# A nanobody against the FUB1 carrier domain

The starting design is a nanobody that lies against a helix and nearby loop of its target, the carrier domain of the reducing polyketide synthase FUB1 from Gibberella moniliformis. All structures and outcomes here are a model's predictions, plausible but never checked by experiment.

Target: EVYEIVLQQLLEGVSKIIKADVEDMDSRKSLPALGIDSLVAIEIRTWLLKEFQADLSVFDIVSNDPLTGFAKKVMAKS

Starting nanobody: QVQLVESGGGLVQAGGSLRLSCAASGFTISDKVNHWYRQAPGKEREWVAAIIGSDGSIHYADSVKGRFTISRDNAKNTVYLQMNSLKPEDTAVYYCNVFEVASSGKIRNYWGQGTQVTVSA

Backbone model:
């Protein structure tokens, strides 16, 4: 899959789950820096498995990776 | 102020062709990711095609490969979708989208209003 397409789709999906506008999400911040908690991380994990067939752990989701790097991890695990 | 305006939609018989246009104003599209999406009644929005700003590469969803062609005219700041061999299942509202992640980390994600394409059997 193409990184830029995956990144956009990832940002759209995460923004819906955390109820934020995509434009308010800084791509250099991590998911924890955007304020997700462990319940939201589980929801994101379920969504990633469904939409990208990407088997990430909750630890991957709550890591300090910037969103740009997280998208690469999603691609690697899909 | 930023604006994307789609045009070129309409009613066409199966096997026919349409050309959609997406004119951008208030920003330059040539260095950004340019997408077409579509949404059929009762379905989730579906990605159709993209031109990648970083290397200019072009990509299509499997369902449209060989029938649709995305292109860009940088001088007119306009993206096109040439749709050939249209099928009833191509019936949808077609949206253009421009996406960018700036070096600052700022995300720009602009959508047009959509243009209706209806393909009759």
């Amino acid at each position: 899959e193409v990184y830029e397409i995956v990144l956009q789709q990832l940002l759209e999906g995460v923004s819906k789950i955390i109820k934020a506008d995509v434009e308010d999400m800084d791509s250099r911040k991590s998911l924890p820096a955007l304020g997700i908690d462990s319940l939201v991380a589980i929801e994101i994990r379920t969504w990633l498995l469904k939409e990208f067939q990407a088997d990430l752990s909750v630890f991957d989701i709550v890591s300090n990776d910037p969103l740009t790097g997280f998208a690469k991890k999603v691609m690697a695990k899909s | 102020q930023v604006q994307l305006v789609e045009s070129g939609g309409g009613l066409v018989q199966a096997g026919g062709s349409l050309r959609l246009s997406c004119a951008a104003s208030g920003f330059t599209i040539s260095d950004k990711v340019n997408h077409w999406y579509r949404q059929a009644p009762g379905k989730e929005r579906e990605w159709v095609a993209a031109i990648i700003g970083s290397d200019g590469s072009i990509h299509y969803a499997d369902s449209v490969k060989g029938r649709f062609t995305i292109s860009r005219d940088n001088a007119k700041n306009t993206v096109y979708l040439q749709m050939n061999s249209l099928k009833p299942e191509d019936t949808a509202v077609y949206y253009c989208n421009v996406f960018e992640v700036a070096s600052s980390g700022k995300i720009r994600n602009y959508w047009g209003q959509g243009t209706q394409v209806t393909v009759s059997a």

Numbering is sequential along each chain, not by an antibody scheme. CDR1, CDR2 and the adjacent framework cover target Val2, Glu4, Ile5 and Gln8, while CDR3 stretches from the helix to target Ser27 and Arg28. Each step makes substitutions in the baseline, the best nanobody so far.

## The helix face and CDR3

Step 1. What do N97I and F99Y do, where Asn97 hydrogen-bonds to target Gln8 and Phe99 rests against target Leu7, Gln8 and Leu11?

Result: The pair is predicted to impair binding severely, and the model cannot place the nanobody reliably. Isoleucine cannot make the side-chain hydrogen bond, and tyrosine's hydroxyl may suit the leucines poorly.

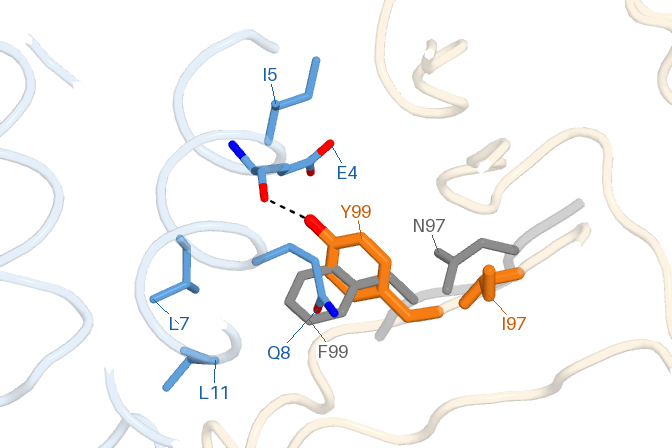
N97I and F99Y near target Leu7, Gln8 and Leu11, with old side chains gray, new ones orange and target residues blue. These views use one predicted model apiece and draw its polar contacts as dashes; a bond that most other predictions lack is treated as absent in the text.

Step 2. Lys106 has no steady partner, while Asn109 hydrogen-bonds to target Gln8 and Glu12 and touches Val22. What follows from K106H and N109Y?

Result: The variant scores far below the baseline, with no dependable placement. Tyrosine may be too bulky beside the helix.

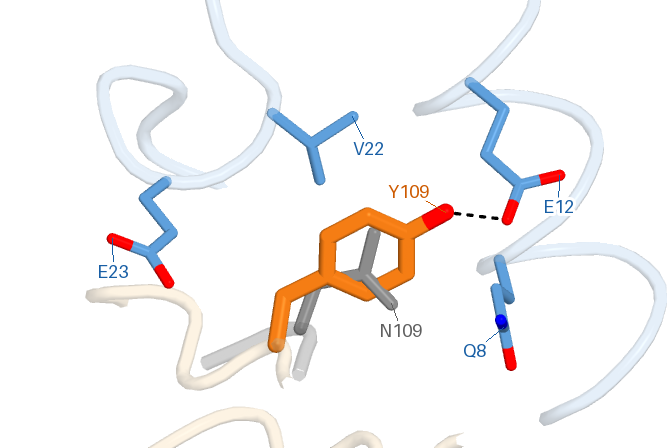
N109Y beside target Gln8, Glu12, Val22 and Glu23.

Step 3. How about V101N, where valine grazes target Leu7 and Ser27, with N109V, replacing the asparagine bonded to target Gln8 and Glu12?

Result: This design comes out ahead in the prediction and becomes the baseline. Asn101 hydrogen-bonds to target Ser27, and Val109's backbone to target Glu23. Elsewhere, CDR2 gains contacts, while binder Tyr37 loses its bond to target Gln8. A better hold near the loop may outweigh the lost helix bonds, though neither substitution can be credited alone.

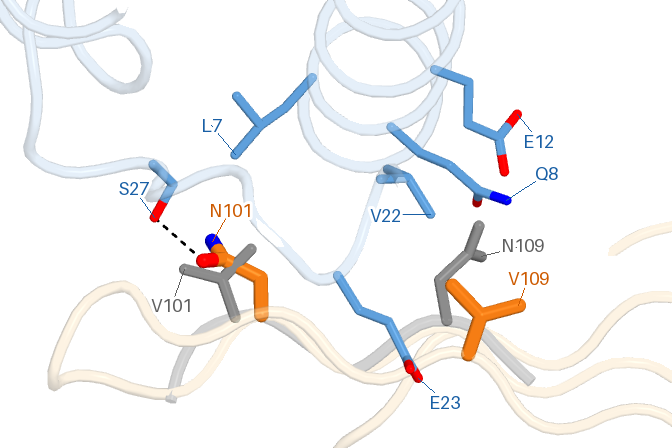
V101N and N109V with target Leu7, Gln8, Glu12, Glu23 and Ser27.

Step 4. Ser104's backbone bonds to target Arg28, and Ile107 lies against target Leu11, Val22, Glu23 and Met25. What happens with S104M and I107V?

Result: They are expected to hurt greatly, and no trustworthy complex emerges. The shorter valine may underfill this largely hydrophobic patch.

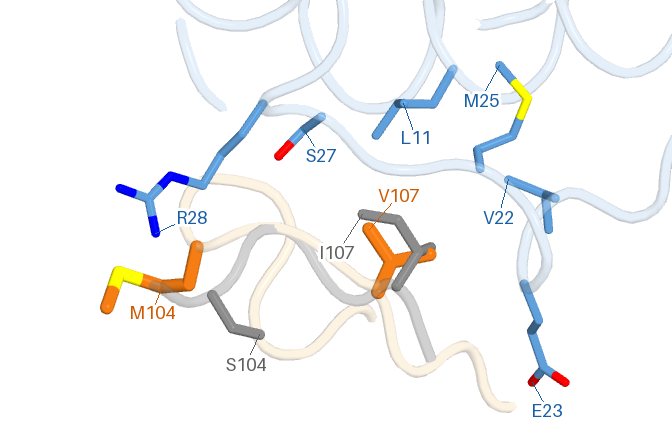
S104M and I107V near target Leu11, Val22, Met25 and Arg28.

## Around the start of the helix

Step 5. What of I52F and S104Y, where Ile52 touches target Glu4 and Ile5 and Ser104's backbone bonds to target Arg28?

Result: By the model, binding is much less likely and its geometry uncertain. Either aromatic ring could crowd its site.

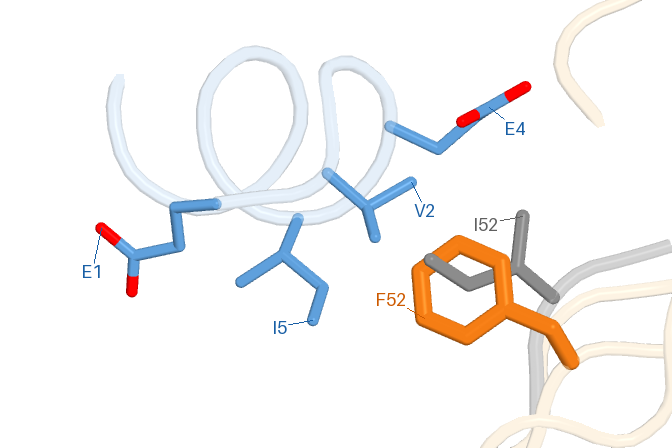
I52F beside target Val2, Glu4 and Ile5.

Step 6. His35 touches and hydrogen-bonds to target Gln8, and Ser57 bonds to the backbone of target Glu1. How do H35A and S57N fare?

Result: They are predicted to improve binding greatly, and both enter the baseline. Ala35 only brushes target Ile5, and Asn57 has no lasting partner. However, binder Trp47 gains contact with target Val2 and Ile5, and binder Val33 with target Glu4. A smaller residue at 35 may let its neighbors settle against the helix, repaying the lost hydrogen bonds.

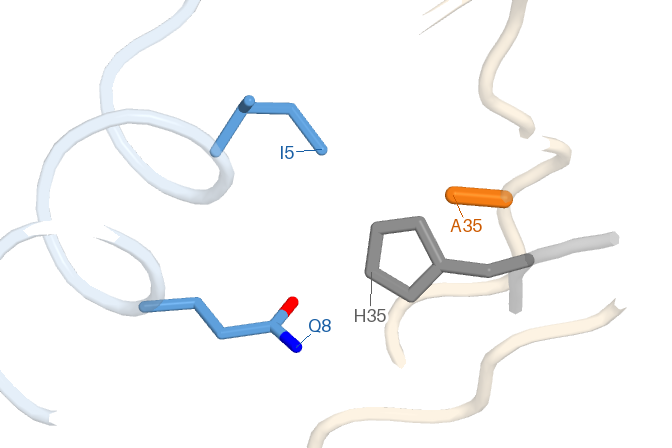
H35A beside target Ile5 and Gln8.

## The leucine patch and the neighboring loop

Step 7. Ala35 brushes target Ile5, and Phe99 covers target Leu7, Gln8 and Leu11. What do A35L and F99W bring?

Result: The design falls far behind in the prediction, without a settled position. Both side chains grow and may hold the helix away.

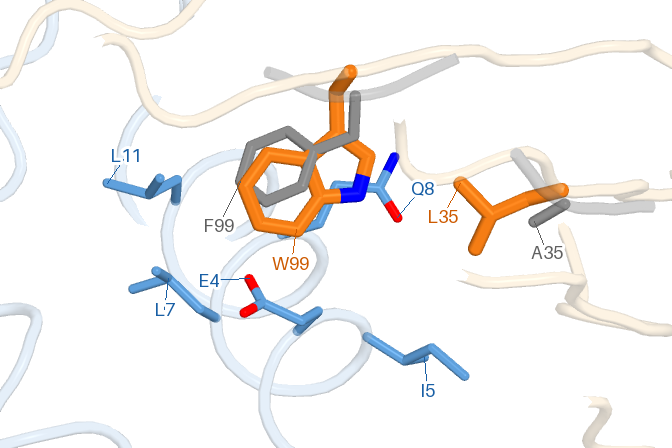
A35L and F99W near target Ile5, Leu7, Gln8 and Leu11.

Step 8. What about H59I and G105W, given that His59 touches target Val2 and Gly105 shares a backbone-to-backbone hydrogen bond with target Ser27?

Result: The pair scores far below the baseline and cannot be placed with confidence. Such a close backbone approach may need glycine's small size or flexibility.

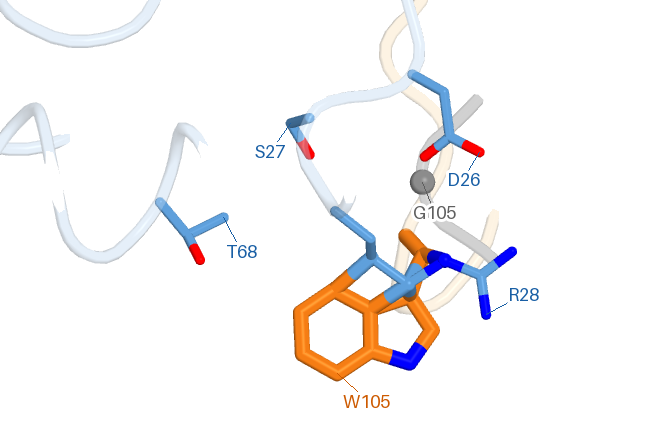
G105W near target Asp26, Ser27 and Arg28.

Step 9. How do F99R and G105S affect the ring on the target's leucines and the glycine bonded to target Ser27?

Result: A large loss of binding is predicted, with no reliable arrangement. Charged arginine probably suits the leucines poorly, and serine may disturb the CDR3 turn.

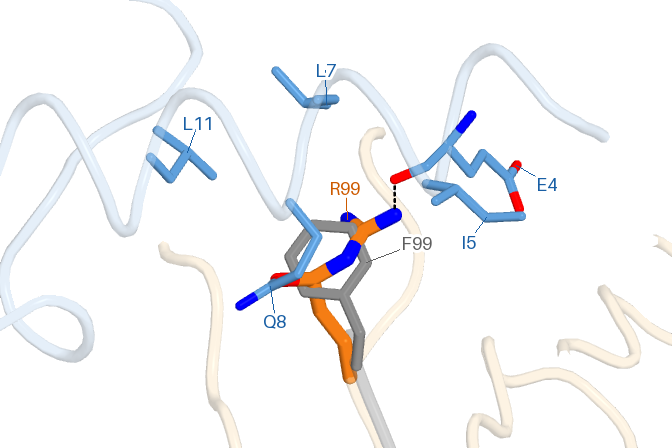
F99R near target Leu7, Gln8 and Leu11.

Step 10. Asn97 bonds to target Gln8, next to Phe99 on the leucine patch. What comes of N97Q and F99L?

Result: These conservative substitutions are expected to hurt badly, leaving the placement uncertain. The amide's reach or the ring's breadth may matter as much as chemical class.

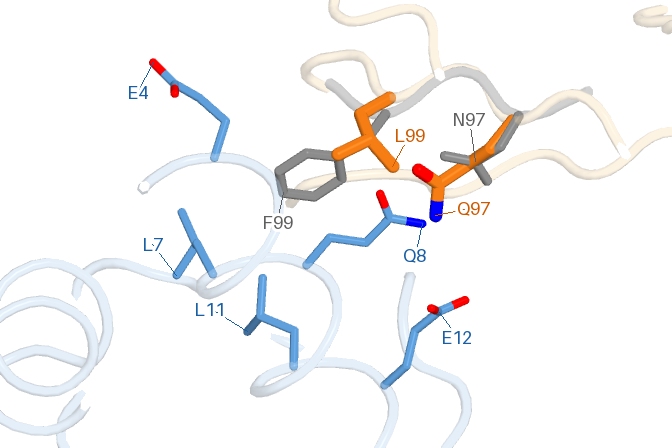
N97Q and F99L laid onto the earlier design's pose, near target Leu7, Gln8 and Leu11.

Step 11. What if F99Y, on the leucine patch, accompanies V109T, where valine touches target Val22 and bonds through its backbone to target Glu23?

Result: The model finds binding much less likely and offers no firm placement. Both substitutions bring hydroxyls to nonpolar contacts, where shedding water may be costly.

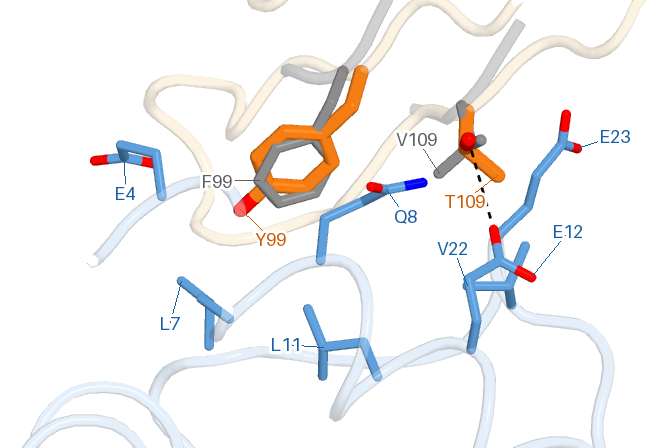
F99Y and V109T near target Leu7, Leu11, Val22 and Glu23.

Step 12. With Phe99 on the target's leucines and Gly105 bonded to target Ser27, what do F99V and G105A do?

Result: The variant scores far below the baseline, its position unresolved. Valine probably covers too little of the patch, and alanine may strain the turn.

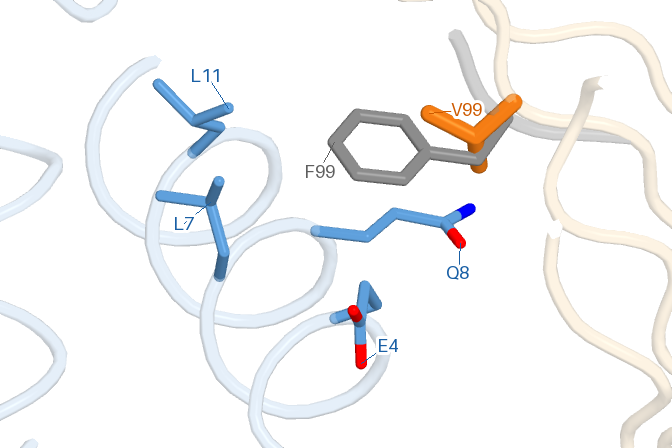
F99V laid onto the earlier design's pose, near target Leu7, Gln8 and Leu11.

## The loop edge and the helix flank

Step 13. Asn101 touches target Leu7 and bonds to Ser27, while Ser104's backbone bonds to target Arg28. How do N101S and S104W compare?

Result: They come out behind in the prediction. Both hydrogen bonds survive, but Ser101 no longer reaches target Leu7, which may contribute.

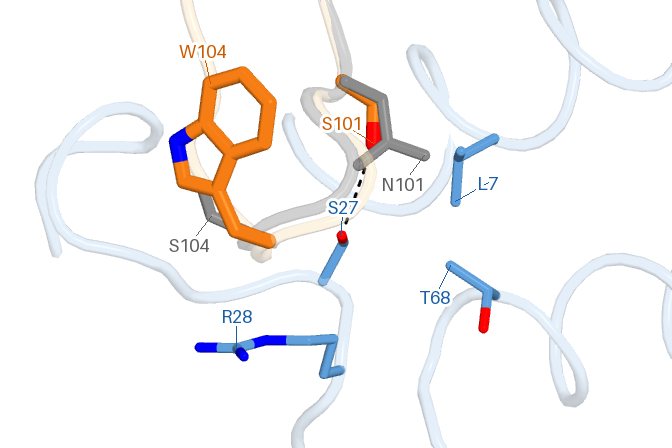
N101S and S104W with target Leu7, Ser27 and Arg28.

Step 14. What about N101E and V109L, where Asn101 meets target Leu7 and Ser27, and Val109 meets target Val22 and Glu23?

Result: The pair is predicted to impair binding sharply. Both positions keep their partners, and Leu109 adds target Gln8 and Glu12, though binder Ile107 loses target Val22. The contacts hardly explain the drop, but added negative charge may be unwelcome on this acidic target.

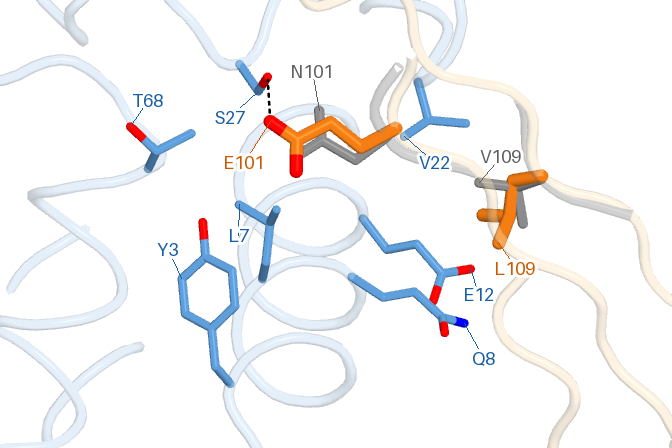
N101E and V109L with target Leu7, Gln8, Glu12, Val22 and Ser27.

Step 15. Ile52 rests on target Glu4, and Ser104's backbone bonds to target Arg28. What happens with I52R and S104L?

Result: The design scores far below the baseline. The nanobody sits differently, with Arg52 against target Leu39 and Leu104 skimming target Lys29, suggesting that the earlier fit cannot accommodate the pair.

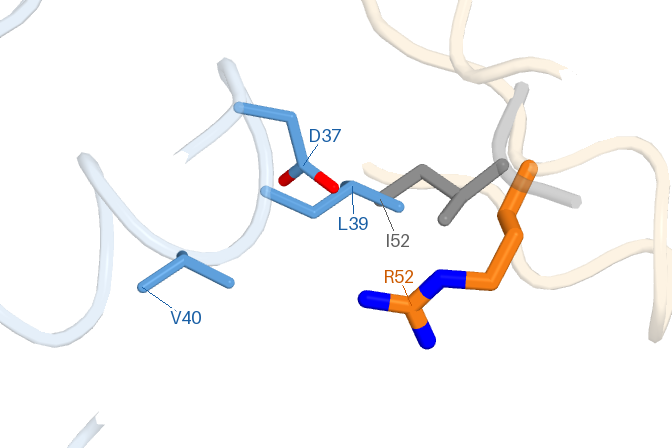
I52R near target Asp37, Leu39 and Val40, with the old binder laid onto the new pose.

Step 16. Val33 touches target Glu4, and Ala35 brushes target Ile5. What do V33T and A35H do?

Result: They are expected to hurt considerably. His35 regains its bond to target Gln8, but Thr33 scarcely reaches Glu4, and binder Trp47, Phe99 and Trp111 lose target Val2, Leu7 and Glu12, respectively. This supports the idea that bulk at 35 costs contacts elsewhere, although threonine may contribute.

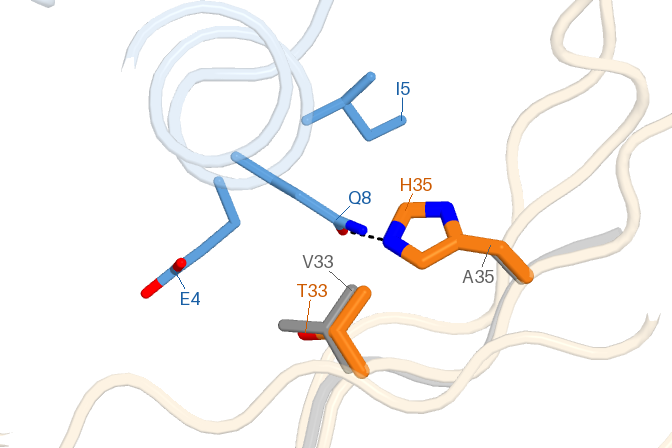
V33T and A35H beside target Glu4, Ile5 and Gln8.

Step 17. Asn101 meets target Leu7 and Ser27, while Ala102 has no regular contact. What follows from N101E and A102L?

Result: This variant is much less likely to bind, by the model. Glu101 keeps the bond to target Ser27 but loses Leu7, and Leu102 finds no partner. Glutamate's charge is again a suspect.

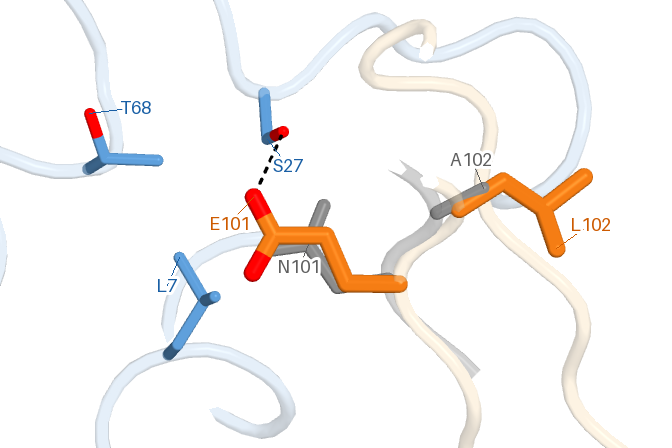
N101E and A102L with target Leu7, Ser27 and Thr68.

Step 18. How do V33N and N97S fare, where Val33 touches target Glu4 and Asn97 bonds to target Gln8?

Result: The prediction puts them far behind, with no convincing placement. Serine may fall short of target Gln8, and asparagine may pack less well than valine.

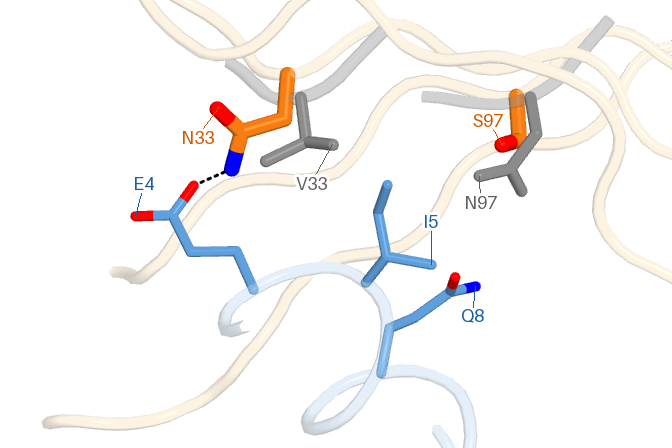
V33N and N97S near target Glu4, Ile5 and Gln8.

Step 19. The backbones of Ser104 and Gly105 bond to target Arg28 and Ser27, respectively. What comes of S104G and G105A?

Result: The pair is predicted to impair binding greatly. Both bonds disappear, and binder Ile107 shifts from target Val22 to Met25. Moving the glycine probably reshapes the turn, so even backbone contacts can depend on sequence.

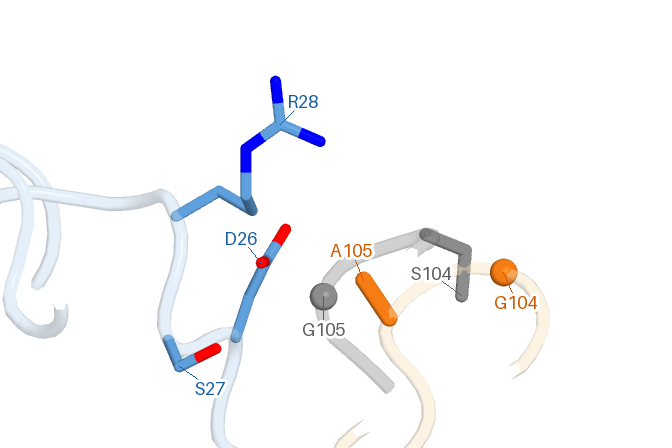
S104G and G105A near target Asp26, Ser27 and Arg28.

## The whole interface

The best design comes from step 6 and carries H35A, S57N, V101N and N109V. It scores far above the start, with a confidently modelled interface.

Final nanobody: QVQLVESGGGLVQAGGSLRLSCAASGFTISDKVNAWYRQAPGKEREWVAAIIGSDGNIHYADSVKGRFTISRDNAKNTVYLQMNSLKPEDTAVYYCNVFENASSGKIRVYWGQGTQVTVSA

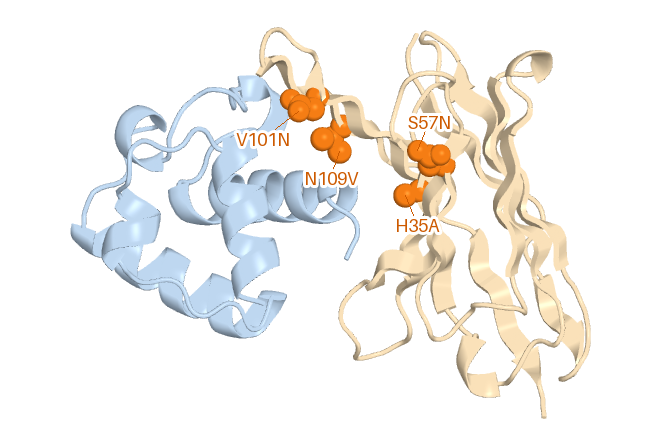
The final complex, with the target pale blue, the binder pale orange and side chains that differ from the start as orange spheres.

Because substitutions came in pairs, preferences at single positions are inferences. The predictions favor hydrophobic cover along the helix: binder Trp47 over target Val2 and Ile5, Phe99 over target Leu7 and Leu11, and Ile107 and Val109 around target Val22. Binder Val33 and Ile52 flank target Glu4, and a small residue at 35 appears to leave room for this fit.

They also favor neutral amides at binder 97 and 101 to bond with target Gln8 and Ser27, and a Ser104–Gly105 turn that presents its backbone to the target loop. They disfavor bulk at 35, glutamate at 101, and replacement of Phe99 or Gly105. In the model, an extra hydrogen bond seems a poor trade when it disturbs the surrounding packing.